A phenylalanine, one helical turn from a tryptophan, marks this site on Cmr5, a CRISPR type III-B/RAMP module-associated protein from Marinobacterium. The binder is a nanobody, numbered sequentially along its chain rather than by an antibody scheme. Every structure and binding outcome here is a model's prediction, not a measurement.

Target sequence: MSPRKSVETASRQQTIAQQRAGFALKKVLAVTPDKETANRFKAYANSLPAMIQTNGIGQALAFAKMKGNGRGPEASAWLALYKAVSEWLTTGERGIWPAQQDVMEAIVAGDQYQYQRAHAEAQALLSWIKQFARAEIAGDSHE

Starting nanobody: EVQLVESGGGVVQPGGSLRLSCVASRIIVRTKIMAWYRQTPGNQRDWLATIFAGDYTVYADSVKGRFTVSRDNAKNTVYLQMNSLRPEDTALYYCRDILRGYWGQGTLVTVSS

Structure prediction before any mutation:
Amino acid sequence: MSPRKSVETASRQQTIAQQRAGFALKKVLAVTPDKETANRFKAYANSLPAMIQTNGIGQALAFAKMKGNGRGPEASAWLALYKAVSEWLTTGERGIWPAQQDVMEAIVAGDQYQYQRAHAEAQALLSWIKQFARAEIAGDSHE
Amino acid sequence: EVQLVESGGGVVQPGGSLRLSCVASRIIVRTKIMAWYRQTPGNQRDWLATIFAGDYTVYADSVKGRFTVSRDNAKNTVYLQMNSLRPEDTALYYCRDILRGYWGQGTLVTVSS
Repeated sequence: MSPRKSVETASRQQTIAQQRAGFALKKVLAVTPDKETANRFKAYANSLPAMIQTNGIGQALAFAKMKGNGRGPEASAWLALYKAVSEWLTTGERGIWPAQQDVMEAIVAGDQYQYQRAHAEAQALLSWIKQFARAEIAGDSHE
Repeated sequence: EVQLVESGGGVVQPGGSLRLSCVASRIIVRTKIMAWYRQTPGNQRDWLATIFAGDYTVYADSVKGRFTVSRDNAKNTVYLQMNSLRPEDTALYYCRDILRGYWGQGTLVTVSS
């Protein structure tokens, strides 16, 4: 039995959990240069998981997208957060909707199983985004 | 309580290489998300590279392909291998336990002819 095959299979397939954390980190780091946007992004990353739990992922993301359609740091922060979740769900090897360009279109067309997976993946991603935003965005010295 | 001690900085010519070390105490680096940052005078610290549990790594675009982060769990040490160094890599380099927020004191790298 080749130890190369079993070790390489485990090594080559980064776990979805590792990919999710790395993706979240990069998205948080992308907002840090604009301090006003970054501070709002951190606040909204704390709020969006509860909105998803209460109102469902479709309504919560539609809200974020709508808020992101304005001007200023609040809109920029909502758009960044929306885009992060949308990209995670619609791109990459583990994308729920890898052929879609935008998550709202995918949610409208998707089935109940895809909706439940999207809910779980969005919450898992947002947990990392919240933690990295707390770590990387100035003005928060606590967890 | 947690201490992160960077070392290995120095003066090197453009195109050269250095390996930085970050020795940790009071945490076990094997299970932590550890990262390298750098800072030039008058600027905020810039993220460079992160190593996750299981040795998954991510890099800033500015250093991808030139820098490699790794760790030696037996020595409780995180490394940054820096190759093809350029004058713009001159900075104070910091190691960090990203989620706990601990920083080292930094080690200076100067790249000049």

That aromatic pair is the target's Phe132 and Trp128. The binder's CDR1 and CDR3 meet their helix, while CDR2 and the framework lie along another, around the target's Gln18 to Leu29. The starting nanobody is our initial working design.

The first candidate, I33G with G54D and R100F, is predicted to bind much more weakly. In CDR1, the binder's Ile33 rests on the target's Trp128 and Phe132, a contact glycine cannot supply. Gly54 only grazes the target's Gln18, and Arg100 has no lasting partner. No reliable pose emerges, so the missing isoleucine is only a suspect.

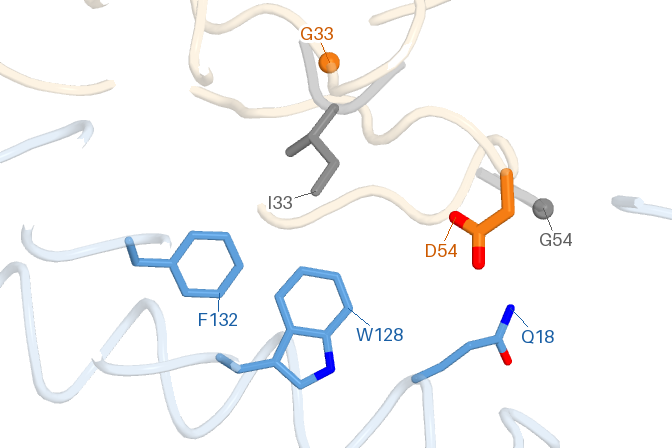
I33G and G54D near the target's Gln18, Trp128 and Phe132, with old side chains gray, new ones orange and target residues blue. Dashes in these pictures mark polar contacts in a single prediction; a bond that most other predictions lack is treated as absent in the text.

Pairing I33F with I98F also gives much weaker predicted binding, with no convincing placement. Both isoleucines, the second in CDR3, touch the target's Phe132. The rings keep the hydrophobic character but may crowd that surface.

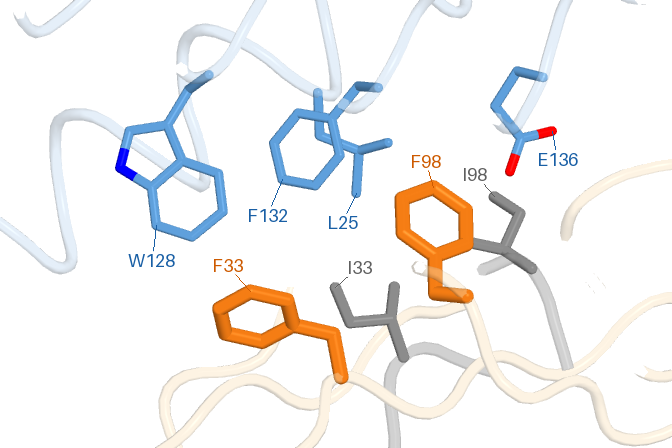
I98F and I33F beside the target's Leu25, Trp128, Phe132 and Glu136.

With A53E in CDR2, the nanobody is predicted to bind more weakly. The backbone hydrogen bond to the target's Gln18 survives, but the binder's Leu99 loses its packing on Phe132. The glutamate gains no partner for its charge, and may shift the fit.

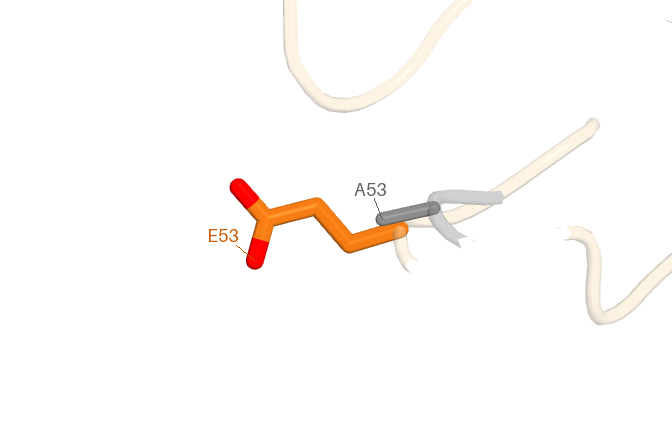
A53E, with no target residue near enough to draw.

Y56Q, also in CDR2, is predicted to bind far more weakly. The tyrosine lies against the target's Gln14, Gln18 and Gln19, and with glutamine the model cannot settle on a pose. A broad ring probably covers these side chains better than a flexible amide can.

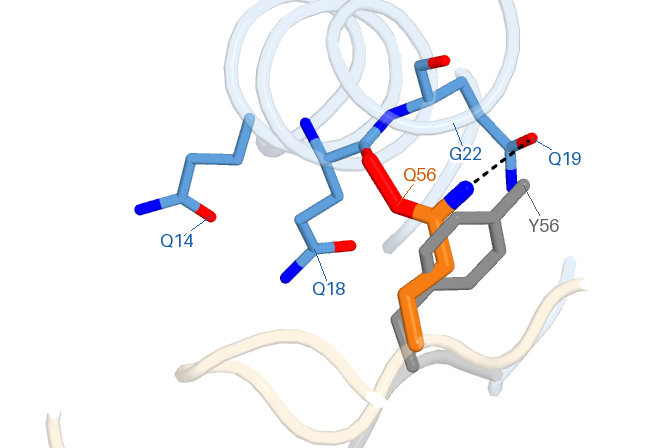
Y56Q among the target's Gln14, Gln18, Gln19 and Gly22.

R30E together with A53P is predicted to bind more tightly, and becomes the working design. Position 30 in CDR1 makes no persistent contact before or after, and Pro53 only brushes the target's Gln18, where alanine made a backbone hydrogen bond. The contacts do not explain the gain; a stiffer loop or more negative charge might.

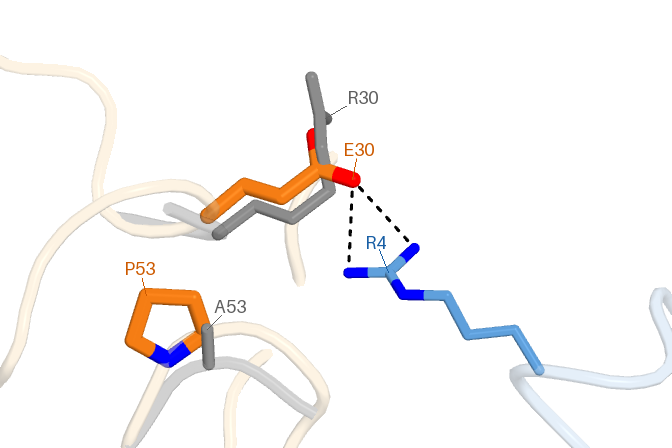
A53P and R30E, shown with the target's Arg4.

Adding R100G tightens predicted binding again, and the mutation is kept. Neither arginine nor glycine at this CDR3 position holds on to the target. The effect is presumably indirect, through backbone freedom or the loss of a positive charge.

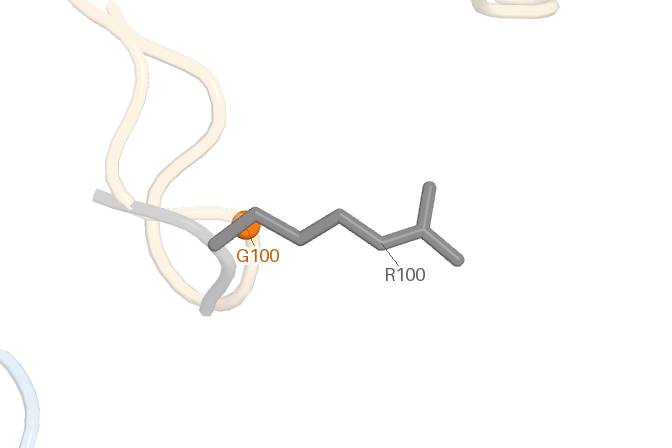
R100G, with no target residue within drawing range.

Y56L plus I98N is expected to bind much more weakly, and yields no dependable pose. It removes the ring from the target's glutamines and puts a polar amide where the binder's Ile98 now touches the target's Leu25 as well as Phe132. Either could be costly.

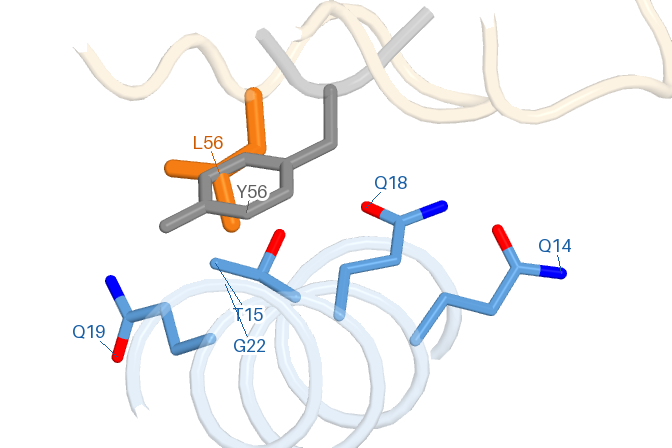
Y56L near the target's Gln14, Thr15, Gln18, Gln19 and Gly22.

The candidate carrying F52L, P53W and R96S is predicted to bind more weakly. In CDR2, Leu52 keeps the target's Ala21 but loses Gly22 and Phe132, while Trp53 packs on Ala17, Gln18, Ala21 and Trp128 and makes a backbone hydrogen bond to Gln18. In CDR3, serine gives up Arg96's salt bridge to the target's Glu136 and its hydrogen bond to the Ala135 backbone. The tryptophan's new packing apparently cannot cover the losses.

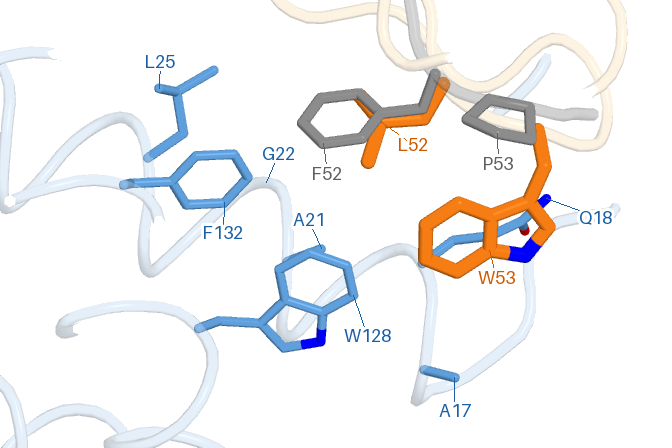
F52L and P53W with the target's Ala17, Gln18, Ala21, Gly22, Leu25, Trp128 and Phe132.

R96Y alone makes predicted binding far weaker, leaving the placement uncertain. Like serine, tyrosine has no charge to offer the target's Glu136, and its rigid ring may also fit poorly where arginine reached the Ala135 backbone.

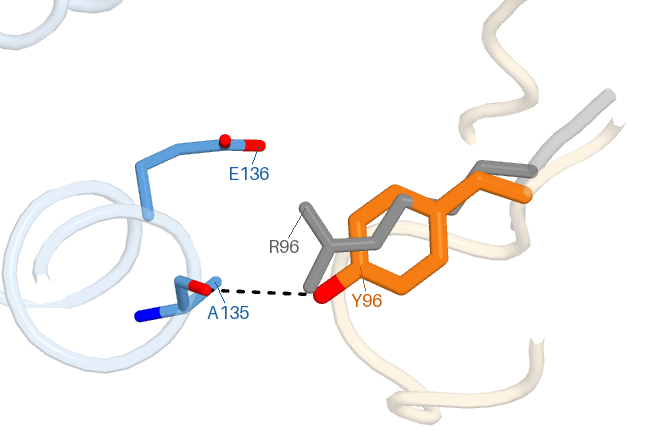
R96Y next to the target's Ala135 and Glu136.

For F52T, Y56L and G101K together, the prediction is much weaker binding and no credible pose. CDR2 loses both the ring over the target's Ala21 and Gly22 and the ring against its glutamines. Gly101 in CDR3 had no stable contact, so the rings are the likelier cause.

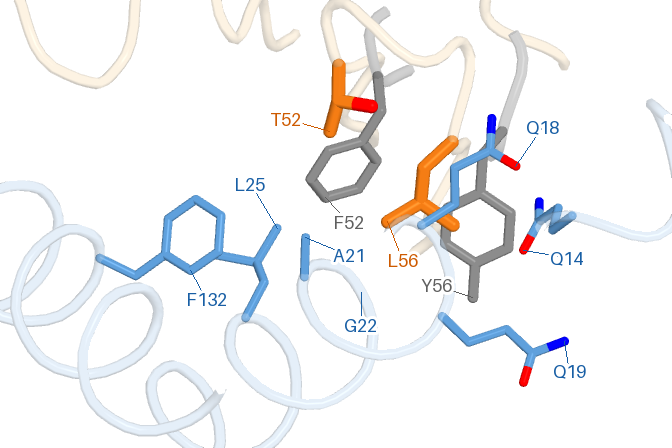
Y56L and F52T facing the target's Gln14, Gln18, Gln19, Ala21, Gly22, Leu25 and Phe132.

Combining I33E, T50A and Y56F is predicted to weaken binding greatly. Glu33 still touches the target's Trp128 but leaves Phe132, Ala50 in CDR2 hardly reaches the Leu25 that threonine packed against, and Phe56 keeps Gln18 and Gln19 without Gln14. A carboxylate against aromatic rings looks unfavorable, though all three mutations shed packing.

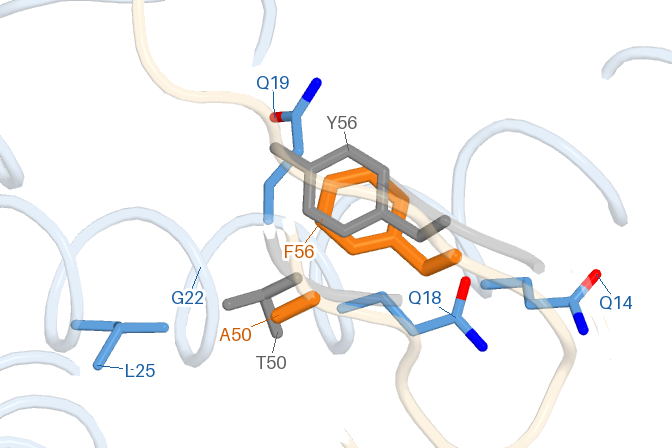
Y56F and T50A with the target's Gln14, Gln18, Gln19, Gly22 and Leu25.

I33L by itself is predicted to bind much more weakly. Leucine holds the target's Phe132 but loses Trp128. Elsewhere, the binder's Phe52, Tyr56 and Leu99 slip off Phe132, Gln14 and Gln131, respectively. Since leucine and isoleucine are isomers, the position of the branch seems to matter to how the whole nanobody sits.

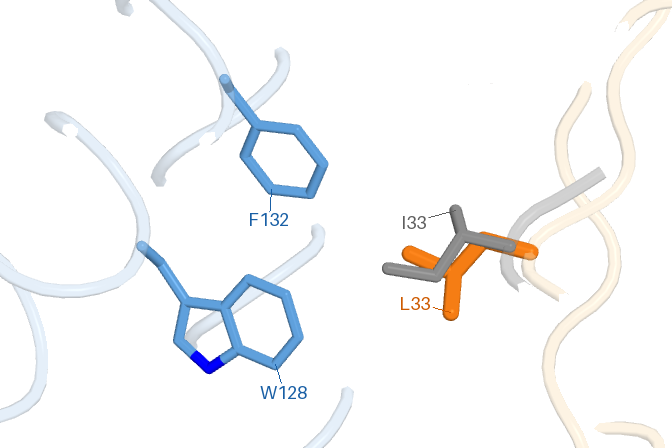
I33L against the target's Trp128 and Phe132.

A candidate with V58D, I98V and L99I has much weaker predicted binding, and no pose can be trusted. Aspartate brings charge to a CDR2 position that skims the target's Gly22 and Leu25. The other mutations shorten the side chain on the target's Leu25 and Phe132 and reshape the one on Gln131 and Phe132. Their effects cannot be separated.

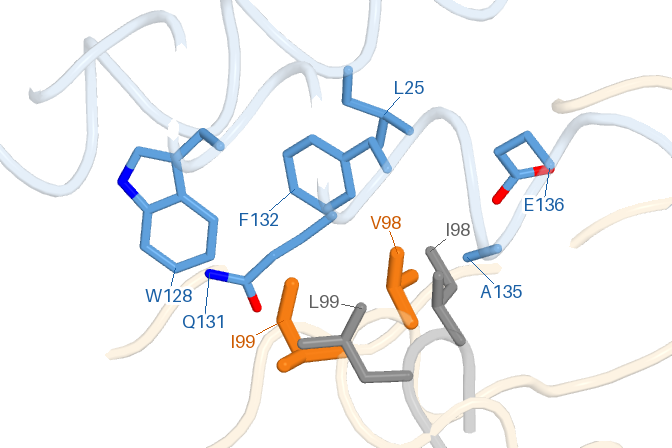
L99I and I98V near the target's Leu25, Trp128, Gln131, Phe132, Ala135 and Glu136.

With L99R, the nanobody is expected to bind far more weakly and finds no clear placement. Leucine packs on the target's Gln131 and Phe132, and a long, charged side chain is probably a poor substitute for that compact nonpolar contact.

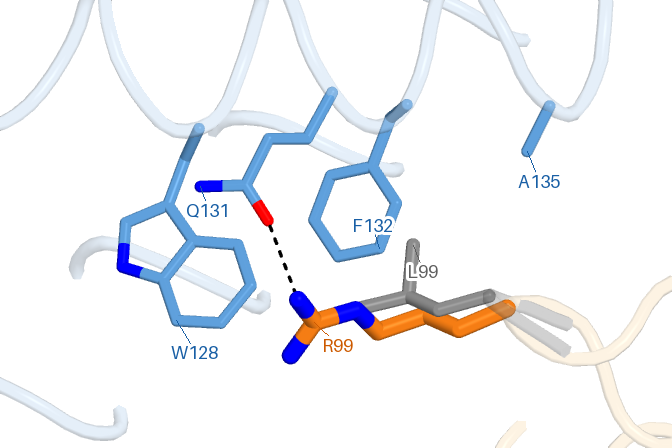
L99R beside the target's Trp128, Gln131, Phe132 and Ala135.

I33D, Y56A and G101P together are predicted to bind much more weakly, without a reliable pose. Aspartate puts charge where isoleucine met the target's aromatic pair, alanine strips the ring from the glutamines, and proline may constrain CDR3. The first two agree with what single mutations at those positions suggest.

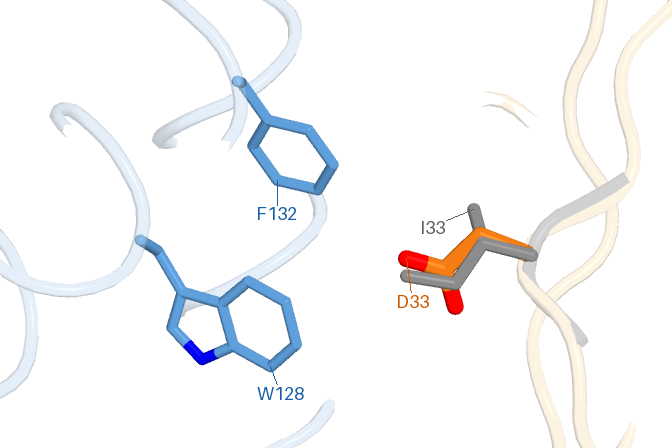
I33D, laid onto the earlier design's pose, with the target's Trp128 and Phe132.

I28D, D55E and V58I give a candidate predicted to bind more tightly, and all three enter the working design. Positions 28 in CDR1 and 55 in CDR2 have no sustained contact either way. Ile58, however, packs on the target's Gly22, Leu25 and Lys26, where valine only skimmed the first two. The binder's Tyr37 also gains packing on Glu136, while Phe52, Tyr56 and Ile98 let go of Phe132, Gln14 and Leu25, respectively. The longer side chain at 58 is a plausible cause, but is never tested alone.

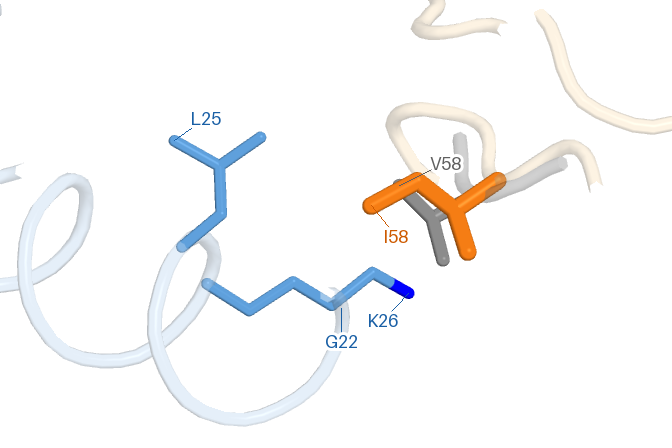
V58I over the target's Gly22, Leu25 and Lys26.

F52W with I98Y is predicted to bind far more weakly, and the pose is unresolved. Both enlarge side chains already touching the target, at Ala21 and Gly22 and at Phe132, so crowding is a reasonable guess.

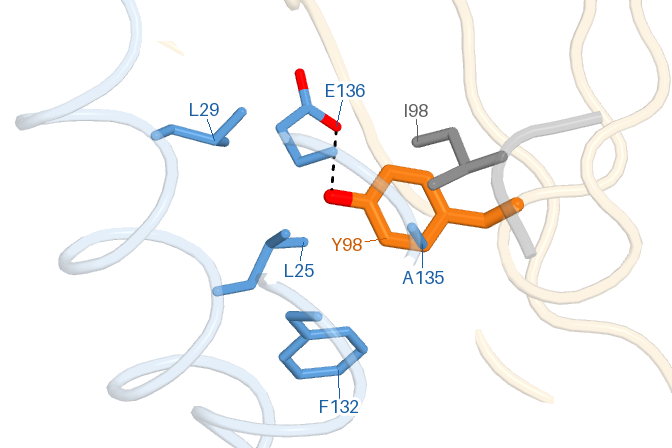
I98Y near the target's Leu25, Leu29, Phe132, Ala135 and Glu136.

The best design therefore carries I28D, R30E, A53P, D55E, V58I and R100G. It is predicted to bind much more tightly than the start, with moderate confidence in the interface, where Pro53 now makes the backbone hydrogen bond to the target's Gln18.

Final nanobody: EVQLVESGGGVVQPGGSLRLSCVASRIDVETKIMAWYRQTPGNQRDWLATIFPGEYTIYADSVKGRFTVSRDNAKNTVYLQMNSLRPEDTALYYCRDILGGYWGQGTLVTVSS

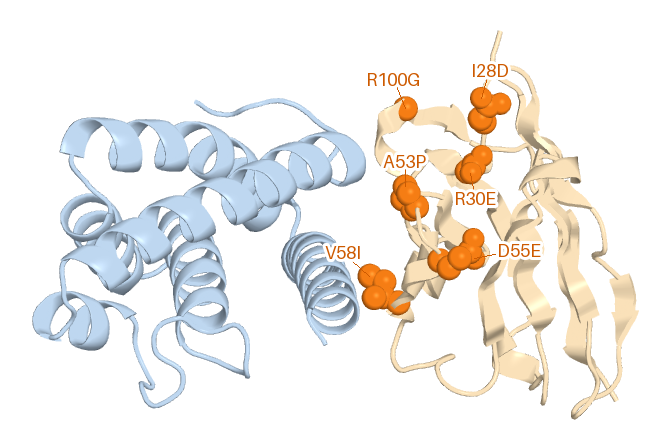
The final complex, target pale blue and binder pale orange, with side chains that differ from the start as orange spheres.

On this target, the predictions favor precisely shaped aliphatic side chains around Phe132: the binder's Ile33, which also reaches Trp128, along with Ile98 and Leu99. They favor arginine at binder position 96 for the target's Glu136 and Ala135 backbone, supported by the framework's Tyr37. Along the other helix, they favor tyrosine at 56 against the target's Gln18 and Gln19. Phe52 over Ala21 and Gly22, and Thr50 and Ile58 on Leu25, also belong to the preferred design, though their evidence, like Ile98's, comes from combined mutations. The framework's Trp47, never varied, covers the target's Lys26 and Leu29.

The predictions argue against charge, extra bulk or even altered branching beside the aromatic pair, and against losing Arg96 or the Tyr56 ring. The room for change lies at the margins, where the favored designs carry acidic residues at binder positions 28, 30 and 55, proline at 53 and glycine at 100.